Mutations in a nanobody directed at a MaoC family dehydratase

The target was a MaoC family dehydratase from Comamonadaceae: MIDKKHIGYAPPPILWDVEKGRIAFFAKVIGLTDPIHTDEAAAKAAGYRGIVAPPTFIFGAPGDSGETMKLIETLEIDLGKVLHGEQRFDFHAPVCAGDTLRFQSKVSDIYDKKGGALEFVVNGTKVTNQLGEHVADLHSVIVVRHG

The starting nanobody, numbered sequentially along its chain, was: QVQLVESGGGLVQAGDSLRLSCAASGRTDSIRVMAWFRQAPGKEREFVAAILLRYGSTYYADSVRGRFTISKDNAKNTVNLRMNSLKSEDTAIYYCAATTKRLILDLTGPEEYNYWGQGTQVTVSS

In silico complex, binder last:
């Protein structure tokens, strides 16, 4: 059983520099053709500080997966028992090339079901940028199977 | 391509204050985080404080929170560590560290830092 004293745990943040090549590659993979995702001049003409990531770009961000691995280590979870859990994202501001994103996580809940056979760690991550803007909230649940 | 030089170490008495400085040169525009680590004799190098250069946000080890202040001076490309209420436990070699990594998973981990200074000795007598 994961110790409930970890409710409220907030590790040091993960920092990630958003590279324009990574945005452009992602936009191409998902079939976006708007030049704001690949052409810096077009993005700036549209009023953005750089090439614009589509909202779904942050789903696969290393900051999100890195926060999950930090929780698994800190809570001493057996990685071999981890199941895929719920993930949800709320987007508030655009992500642009040249941004530095700060991922700040906090464990909001730890509970079990089926008499401890399944444990759940609920994690919220606040994502901000170098301008102090609130970019996104990521909500995830790590599911641990004991039996 | 980044060079770090610490200064300001010395011998002080418990309760005194001391200010360390770290001057960065070379490709300083690529630095994302600057930090102080320390190493006492026979111990592992441990995290003291960090400053996120683009944010200005600061982070501290629990053992120094409230006593130490990390700050930056952009005009001089320096990062300072003001150490107040020094204790004998603070005796160590203090290292300035910097990282140019685009992804930093644990800013308290020495493995995240790819540039290090030579260290400056701080000795706190009781």
């Amino acid at each position: 059983m994961i110790d409930k004293k970890h409710i409220g745990y907030a590790p040091p943040p993960i920092l990630w520099d958003v590279e324009k090549g990574r945005i452009a590659f992602f936009a191409k993979v998902i079939g976006l053709t708007d030049p704001i995702h690949t052409d810096e001049a077009a993005a700036k003409a549209a009023g953005y500080r750089g090439i614009v990531a589509p909202p779904t770009f942050i789903f696969g961000a290393p900051g999100d997966s890195g926060e999950t691995m930090k929780l698994i280590e800190t809570l001493e979870i057996d990685l071999g028992k981890v199941l895929h859990g719920e993930q949800r994202f709320d987007f508030h501001a655009p992500v642009c090339a040249g941004d530095t994103l700060r991922f700040q996580s906090k464990v909001s809940d730890i509970y079990d079901k089926k008499g401890g056979a399944l444990e759940f760690v609920v994690n919220g991550t606040k994502v901000t940028n170098q301008l102090g803007e609130h970019v996104a909230d990521l909500h995830s649940v790590i599911v641990v199977r004991h039996g | 391509q980044v060079q770090l030089v610490e200064s300001g170490g010395g011998l002080v008495q418990a309760g005194d204050s001391l200010r360390l400085s770290c001057a960065a040169s070379g490709r300083t525009d690529s630095i994302r985080v600057m930090a102080w680590f320390r190493q006492a004799p026979g111990k592992e190098r441990e995290f003291v404080a960090a400053i996120l250069l683009r944010y200005g946000s600061t982070y501290y080890a629990d053992s120094v929170r409230g006593r130490f202040t990390i700050s930056k001076d952009n005009a001089k490309n320096t990062v300072n560590l003001r150490m107040n209420s020094l204790k004998s436990e603070d005796t160590a070699i203090y290292y300035c560290a910097a990282t140019t990594k685009r992804l930093i998973l644990d800013l308290t981990g020495p493995e995240e830092y790819n540039y290090w200074g030579q260290g400056t000795q701080v000795t706190v007598s009781s």

All structures and binding effects here were model predictions, and experiments might show otherwise.

The first mutant was R32->Y in CDR1, where the arginine lay against target D17 and formed a salt bridge with it. Scored against the target, it showed a loss in predicted affinity. The tyrosine mutant could not be placed reliably, but losing the charge pair was a plausible cause. The starting design remained the template.

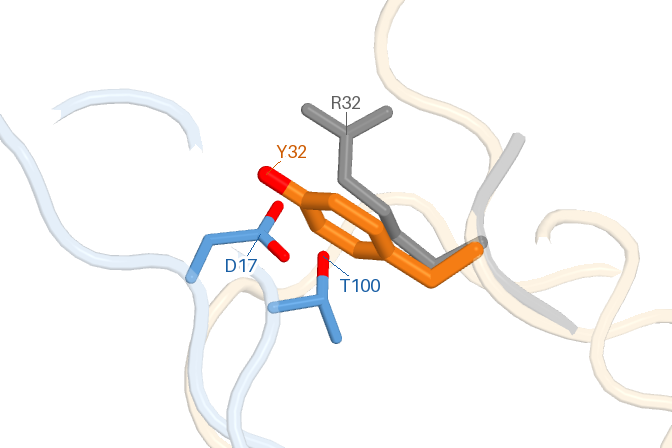
R32->Y overlaid on the template's pose, with the old side chain gray, the new one orange, and target D17 and T100 blue. In every panel, a dashed line is a polar contact in that particular model; the text goes by what most predictions agree on, which may be fewer bonds.

L52->F + Y55->F altered CDR2. L52 touched target L15, while Y55 lay against target R102, N129 and Q130 and hydrogen-bonded to T128. With the template as the baseline, the pair greatly raised predicted affinity and was carried forward. F52 reached target P13 as well as L15, and F55 gave up the hydrogen bond but added target L15, T100 and L101. Binder Y59 gained target P12 and lost its hydrogen bond to target R102, and binder R32 packed less closely on target D17. Broader nonpolar contact probably outweighed the losses, though neither mutation could be credited alone.

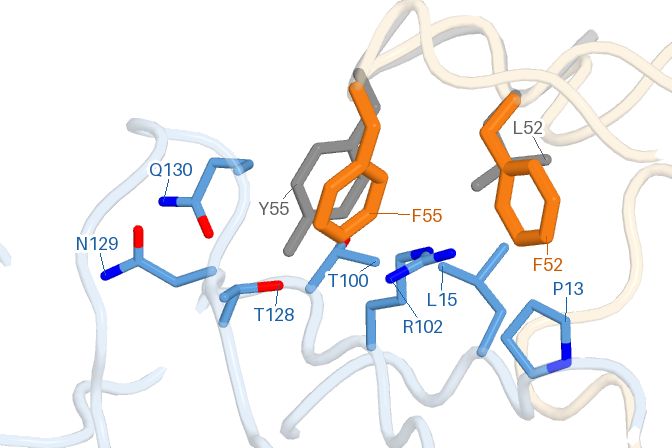
L52->F + Y55->F with target P13, L15, T100, R102, T128, N129 and Q130.

L103->V shortened a CDR3 side chain that rested on target W16 and P62. The mutant's predicted affinity decreased sharply. Valine touched the same two residues, so the contacts did not explain the loss; perhaps its shorter, beta-branched shape filled the space less well.

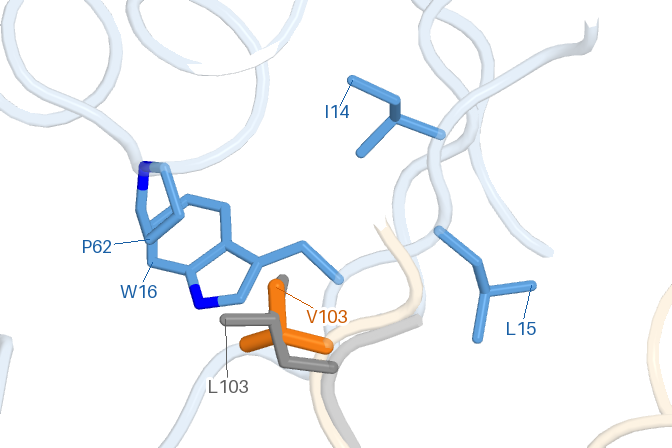
L103->V with target I14, L15, W16 and P62.

R102->K + L107->P changed two CDR3 residues. Binder R102 held target D17 through packing, a backbone hydrogen bond and a salt bridge, and L107 touched target P13. The pair was notable for severely impairing predicted binding. No dependable structure emerged, leaving the part played by each mutation unclear.

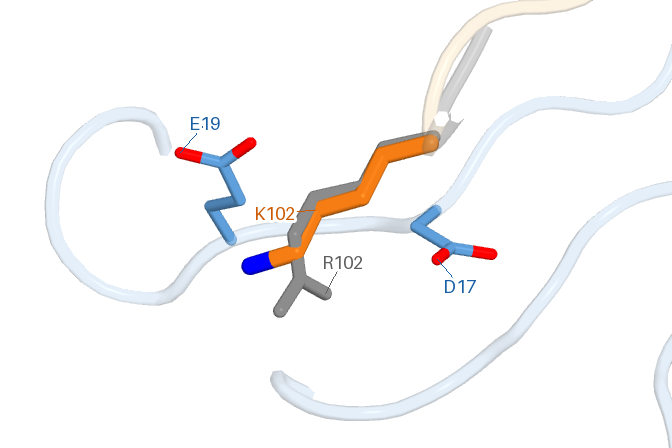
R102->K overlaid on the template's pose, with target D17 and E19.

L105->Y + L107->R replaced two CDR3 leucines. L105 lay against target I14, with its backbone hydrogen-bonded to target K70, and L107 met target P13. Assessed against the target, the mutant showed a large loss in computed affinity. Its placement was uncertain, but bulkier, more polar side chains may have fitted this nonpolar stretch poorly.

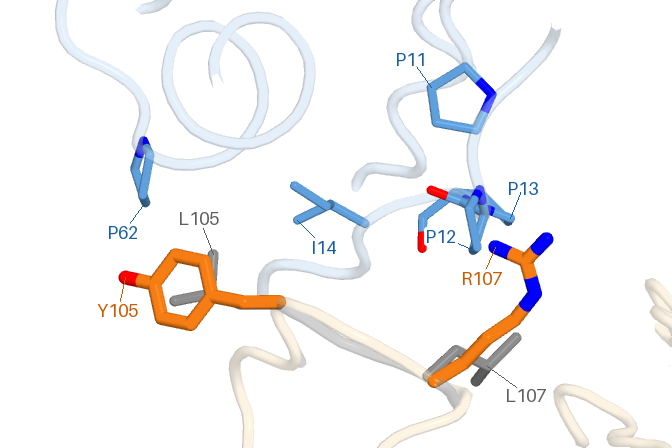
L105->Y + L107->R overlaid on the template's pose, with target P11 to I14 and P62.

R102->K + L105->Q changed the binder's arginine at target D17 and its leucine at target I14 and K70. Relative to the template, the pair greatly lowered predicted affinity. The nanobody was modelled in a different orientation, with K102 grazing target E76 and Q105 hydrogen-bonded to the backbone of target K5. Together, the mutations apparently unsettled the hold of CDR3.

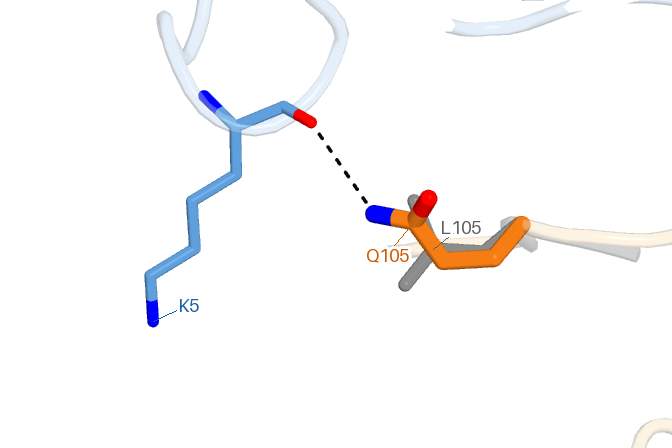
L105->Q near target K5, with the template overlaid on the mutant's pose.

F52->I + F55->A removed two rings, the first lying on target P13 and L15, the second spanning target L15, T100 to R102, N129 and Q130. The mutant's predicted affinity decreased. I52 kept only target L15 and A55 only target Q130, although binder R32 regained its packing against target D17. The reduced CDR2 contact surface was the likely cause.

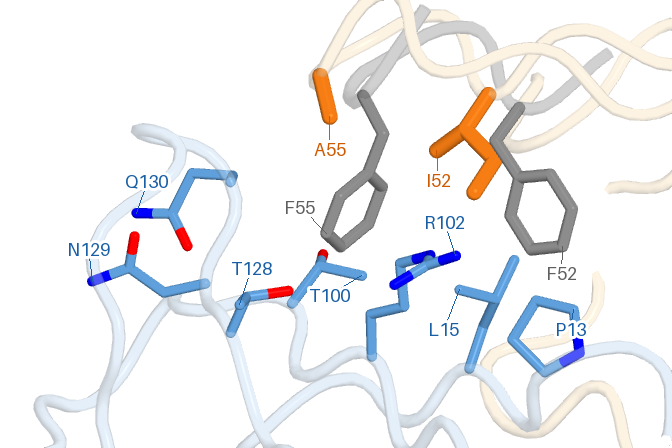
F52->I + F55->A with target P13, L15, T100, R102, N129 and Q130.

S57->E + L107->P combined mutations in CDR2, where S57 only brushed target R102, and CDR3, where L107 touched target P13. The pair merited attention because it improved predicted binding, and it became the template. E57 lay against target R102 and formed a salt bridge, while P107 covered target P12 and P13. Binder R32 settled against target D17, and Y59 lost target P13. Charge pairing, a stiffer loop or both may have helped. Evidently the proline could be accommodated, despite its earlier result alongside R102->K.

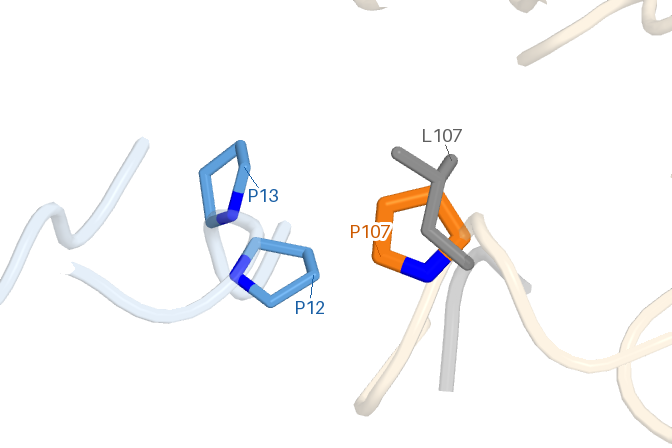
L107->P with target P12 and P13.

L105->Q was next made alone, replacing the leucine that touched target I14. Scored against the target, it gave a gain in predicted affinity and was carried forward. Q105 kept the backbone hydrogen bond to target K70 but lost the I14 contact, and binder Y59 recovered target P13. These contacts did not clearly explain the gain, though they suggested that packing on I14 was dispensable in this template.

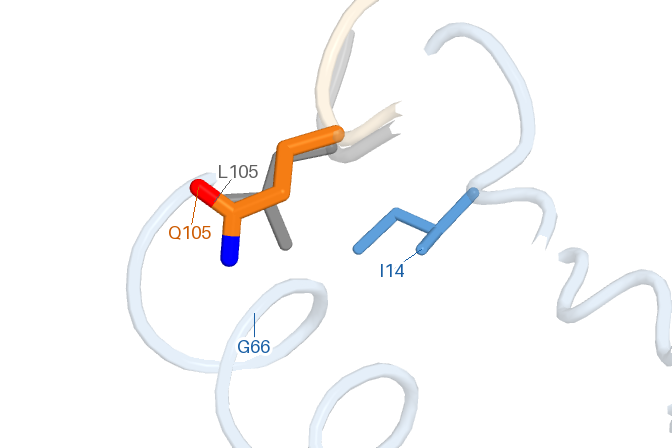
L105->Q with target I14 and G66.

R102->K was then also made alone. The binder's arginine now lay against target D17 and E19, with a backbone hydrogen bond to D17 but no salt bridge. The mutation kept predicted affinity near baseline, and the template was unchanged. Lysine made the same contacts, probably because either long, basic side chain could support the backbone pairing. K102 and Q105 had been damaging together in an earlier template, so their effect appeared to depend on the surrounding residues.

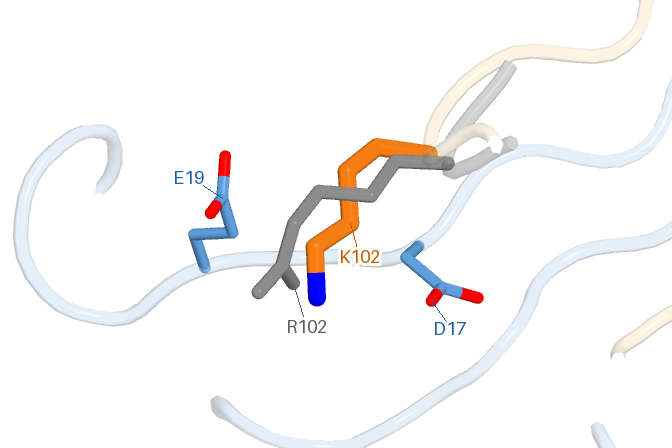
R102->K with target D17 and E19.

R32->T put a small polar residue in place of the arginine salt-bridged to target D17. The mutant's predicted affinity decreased steeply, and no binding geometry could be assigned with confidence. Since a large and a small neutral residue had both fared worse, the long reach and positive charge of arginine probably mattered.

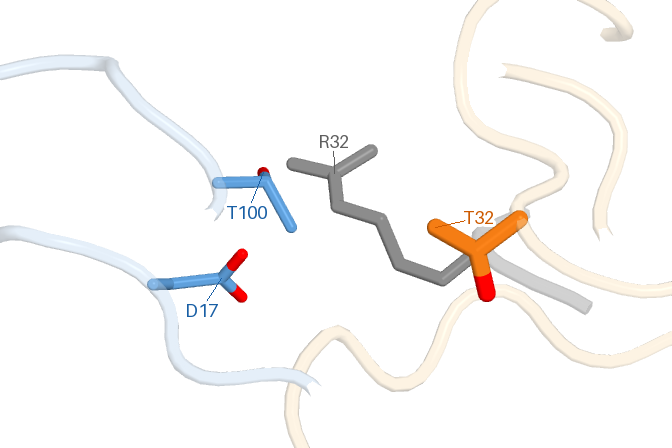
R32->T with target D17 and T100.

F52->A + R102->K changed the binder's ring on target P13 and L15 and its arginine beside target D17 and E19. The pair was instructive because it greatly impaired modelled binding. K102 kept its contacts, but A52 scarcely reached target L15. Binder E57 also lost its packing on target R102, and Y59 and P107 both lost target P12. As R102->K alone had been neutral, removing the ring was the likely cause, with effects spreading to neighbouring contacts.

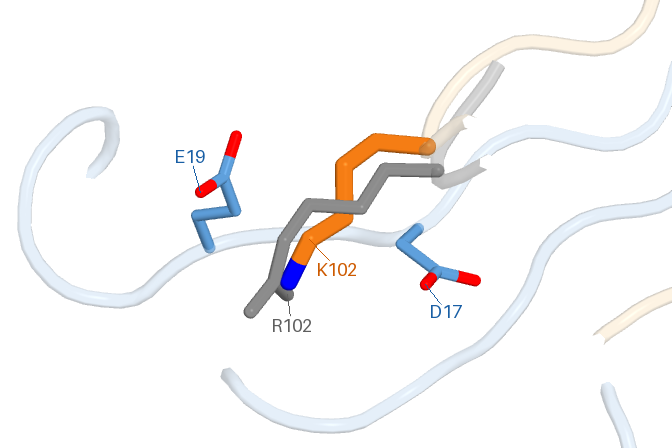
The R102->K mutation of this pair, with target D17 and E19.

R54->K + I104->L made two conservative exchanges. R54 in CDR2 hydrogen-bonded to target T100 and the G98 backbone and touched Q130, while I104 in CDR3 lay against target L15 and paired with its backbone. Evaluated against the target, the mutant showed a large loss in predicted affinity. It had no reliable placement. Lysine may have failed to reproduce arginine's spread of hydrogen bonds, or leucine may have supported the strand-like pairing less well; the two effects were not separated.

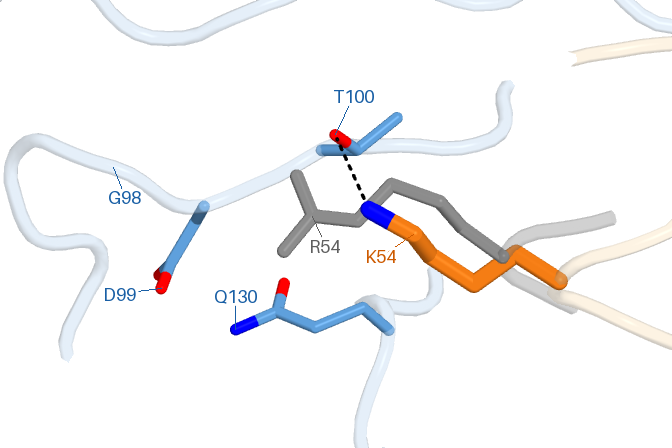
R54->K with target G98, D99, T100 and Q130.

L53->I + R102->K changed a CDR2 leucine with no lasting target contact, along with the arginine beside target D17 and E19. Compared with the template, predicted affinity stayed about level, and neither mutation was kept. I53 made no stable contact either, and K102 preserved the arginine's, which probably accounted for the result.

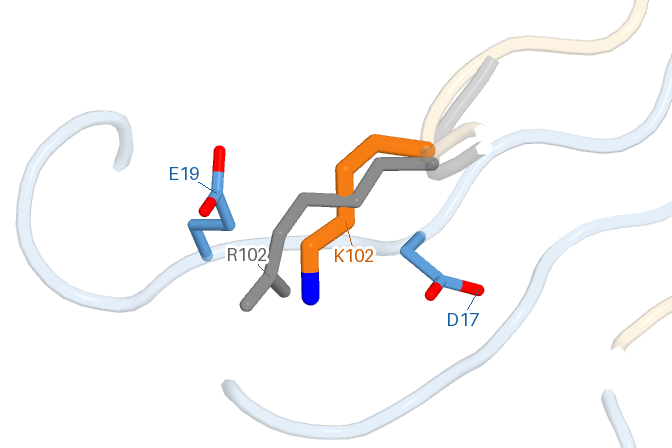
R102->K beside target D17 and E19.

K101->R + R102->K swapped adjacent basic residues in CDR3, of which only the second consistently touched the target, at D17 and E19. The mutant's predicted affinity was essentially maintained, and the template stood. R101 found no regular partner and K102 retained the existing contacts, so the swap seemed to preserve both charge and fit.

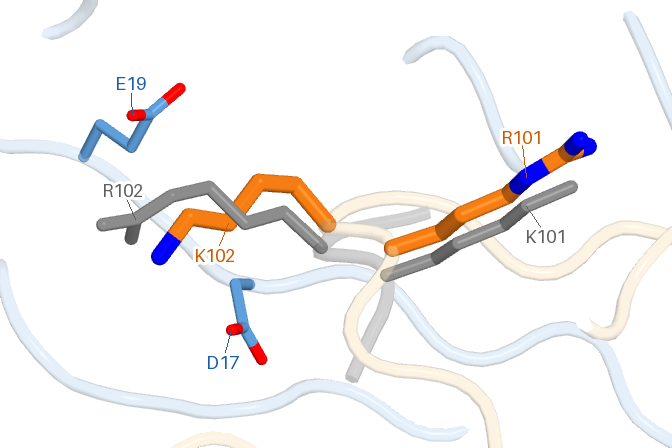
K101->R + R102->K with target D17 and E19.

D29->S removed a negative charge from a CDR1 position without persistent target contact. It was of interest because it hardly moved predicted binding, and it was not adopted. Serine did not engage the target either, suggesting that this position contributed little to recognition.

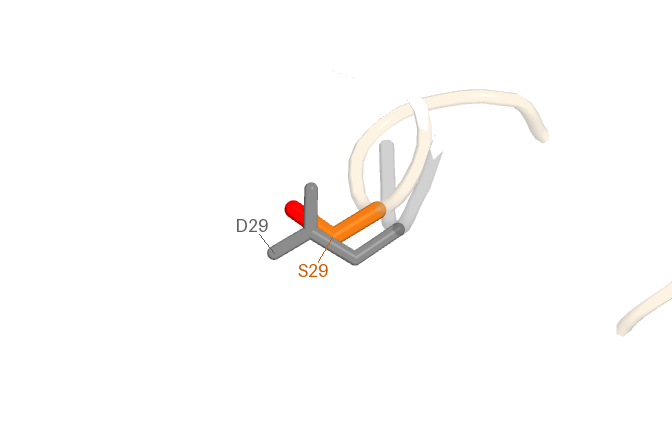
D29->S, with no target residue close enough to draw.

R102->K + P110->L altered the binder's arginine at target D17 and E19 and a CDR3 proline with no regular target partner. Scored against the target, the mutant showed no appreciable change in predicted affinity and was not retained. K102 held the same contacts and L110 added none, so the loop apparently did not depend on this proline.

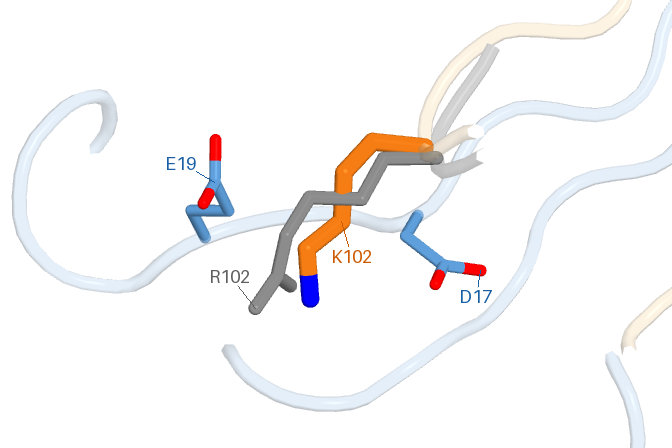
The binder's R102->K mutation with target D17 and E19.

The best design carried L52->F + Y55->F + S57->E + L105->Q + L107->P. It was predicted to bind far better than the starting nanobody, through a confidently modelled interface. Its sequence was: QVQLVESGGGLVQAGDSLRLSCAASGRTDSIRVMAWFRQAPGKEREFVAAIFLRFGETYYADSVRGRFTISKDNAKNTVNLRMNSLKSEDTAIYYCAATTKRLIQDPTGPEEYNYWGQGTQVTVSS

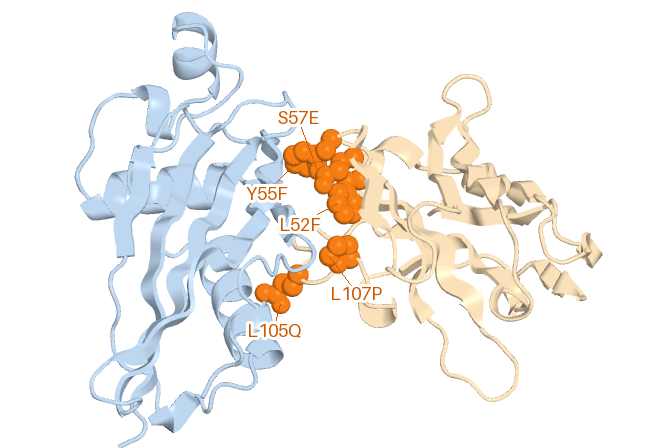
The final complex, with the target pale blue, the binder pale orange, and side chains differing from the start as orange spheres.

Overall, the predictions favored a binder that paired CDR3 with a target strand and covered the adjoining surface with CDR2. Binder R102 and I104 made backbone hydrogen bonds to target D17 and L15, while leucine at 103 fitted against target W16 and P62. Phenylalanines at 52 and 55 covered the area around target L15, and binder Y59, P107 and T108 gathered at target P12 and P13. The favored polar partners were arginine at 32 for target D17, arginine at 54 for target G98 and T100, and glutamate at 57 for target R102, although E57 was tested only together with P107. Once those two were present, glutamine was preferred to leucine at 105, whose backbone bonded to target K70.

The predictions disfavored neutral replacements for binder R32, shrinking the CDR2 rings and valine at 103, as well as the pairs R54->K + I104->L and L105->Y + L107->R. Lysine at binder position 102 was tolerated in the final template but featured in two large losses on an earlier one. The mutations tried at 29, 53, 101 and 110, all without stable target contacts, offered no predicted benefit.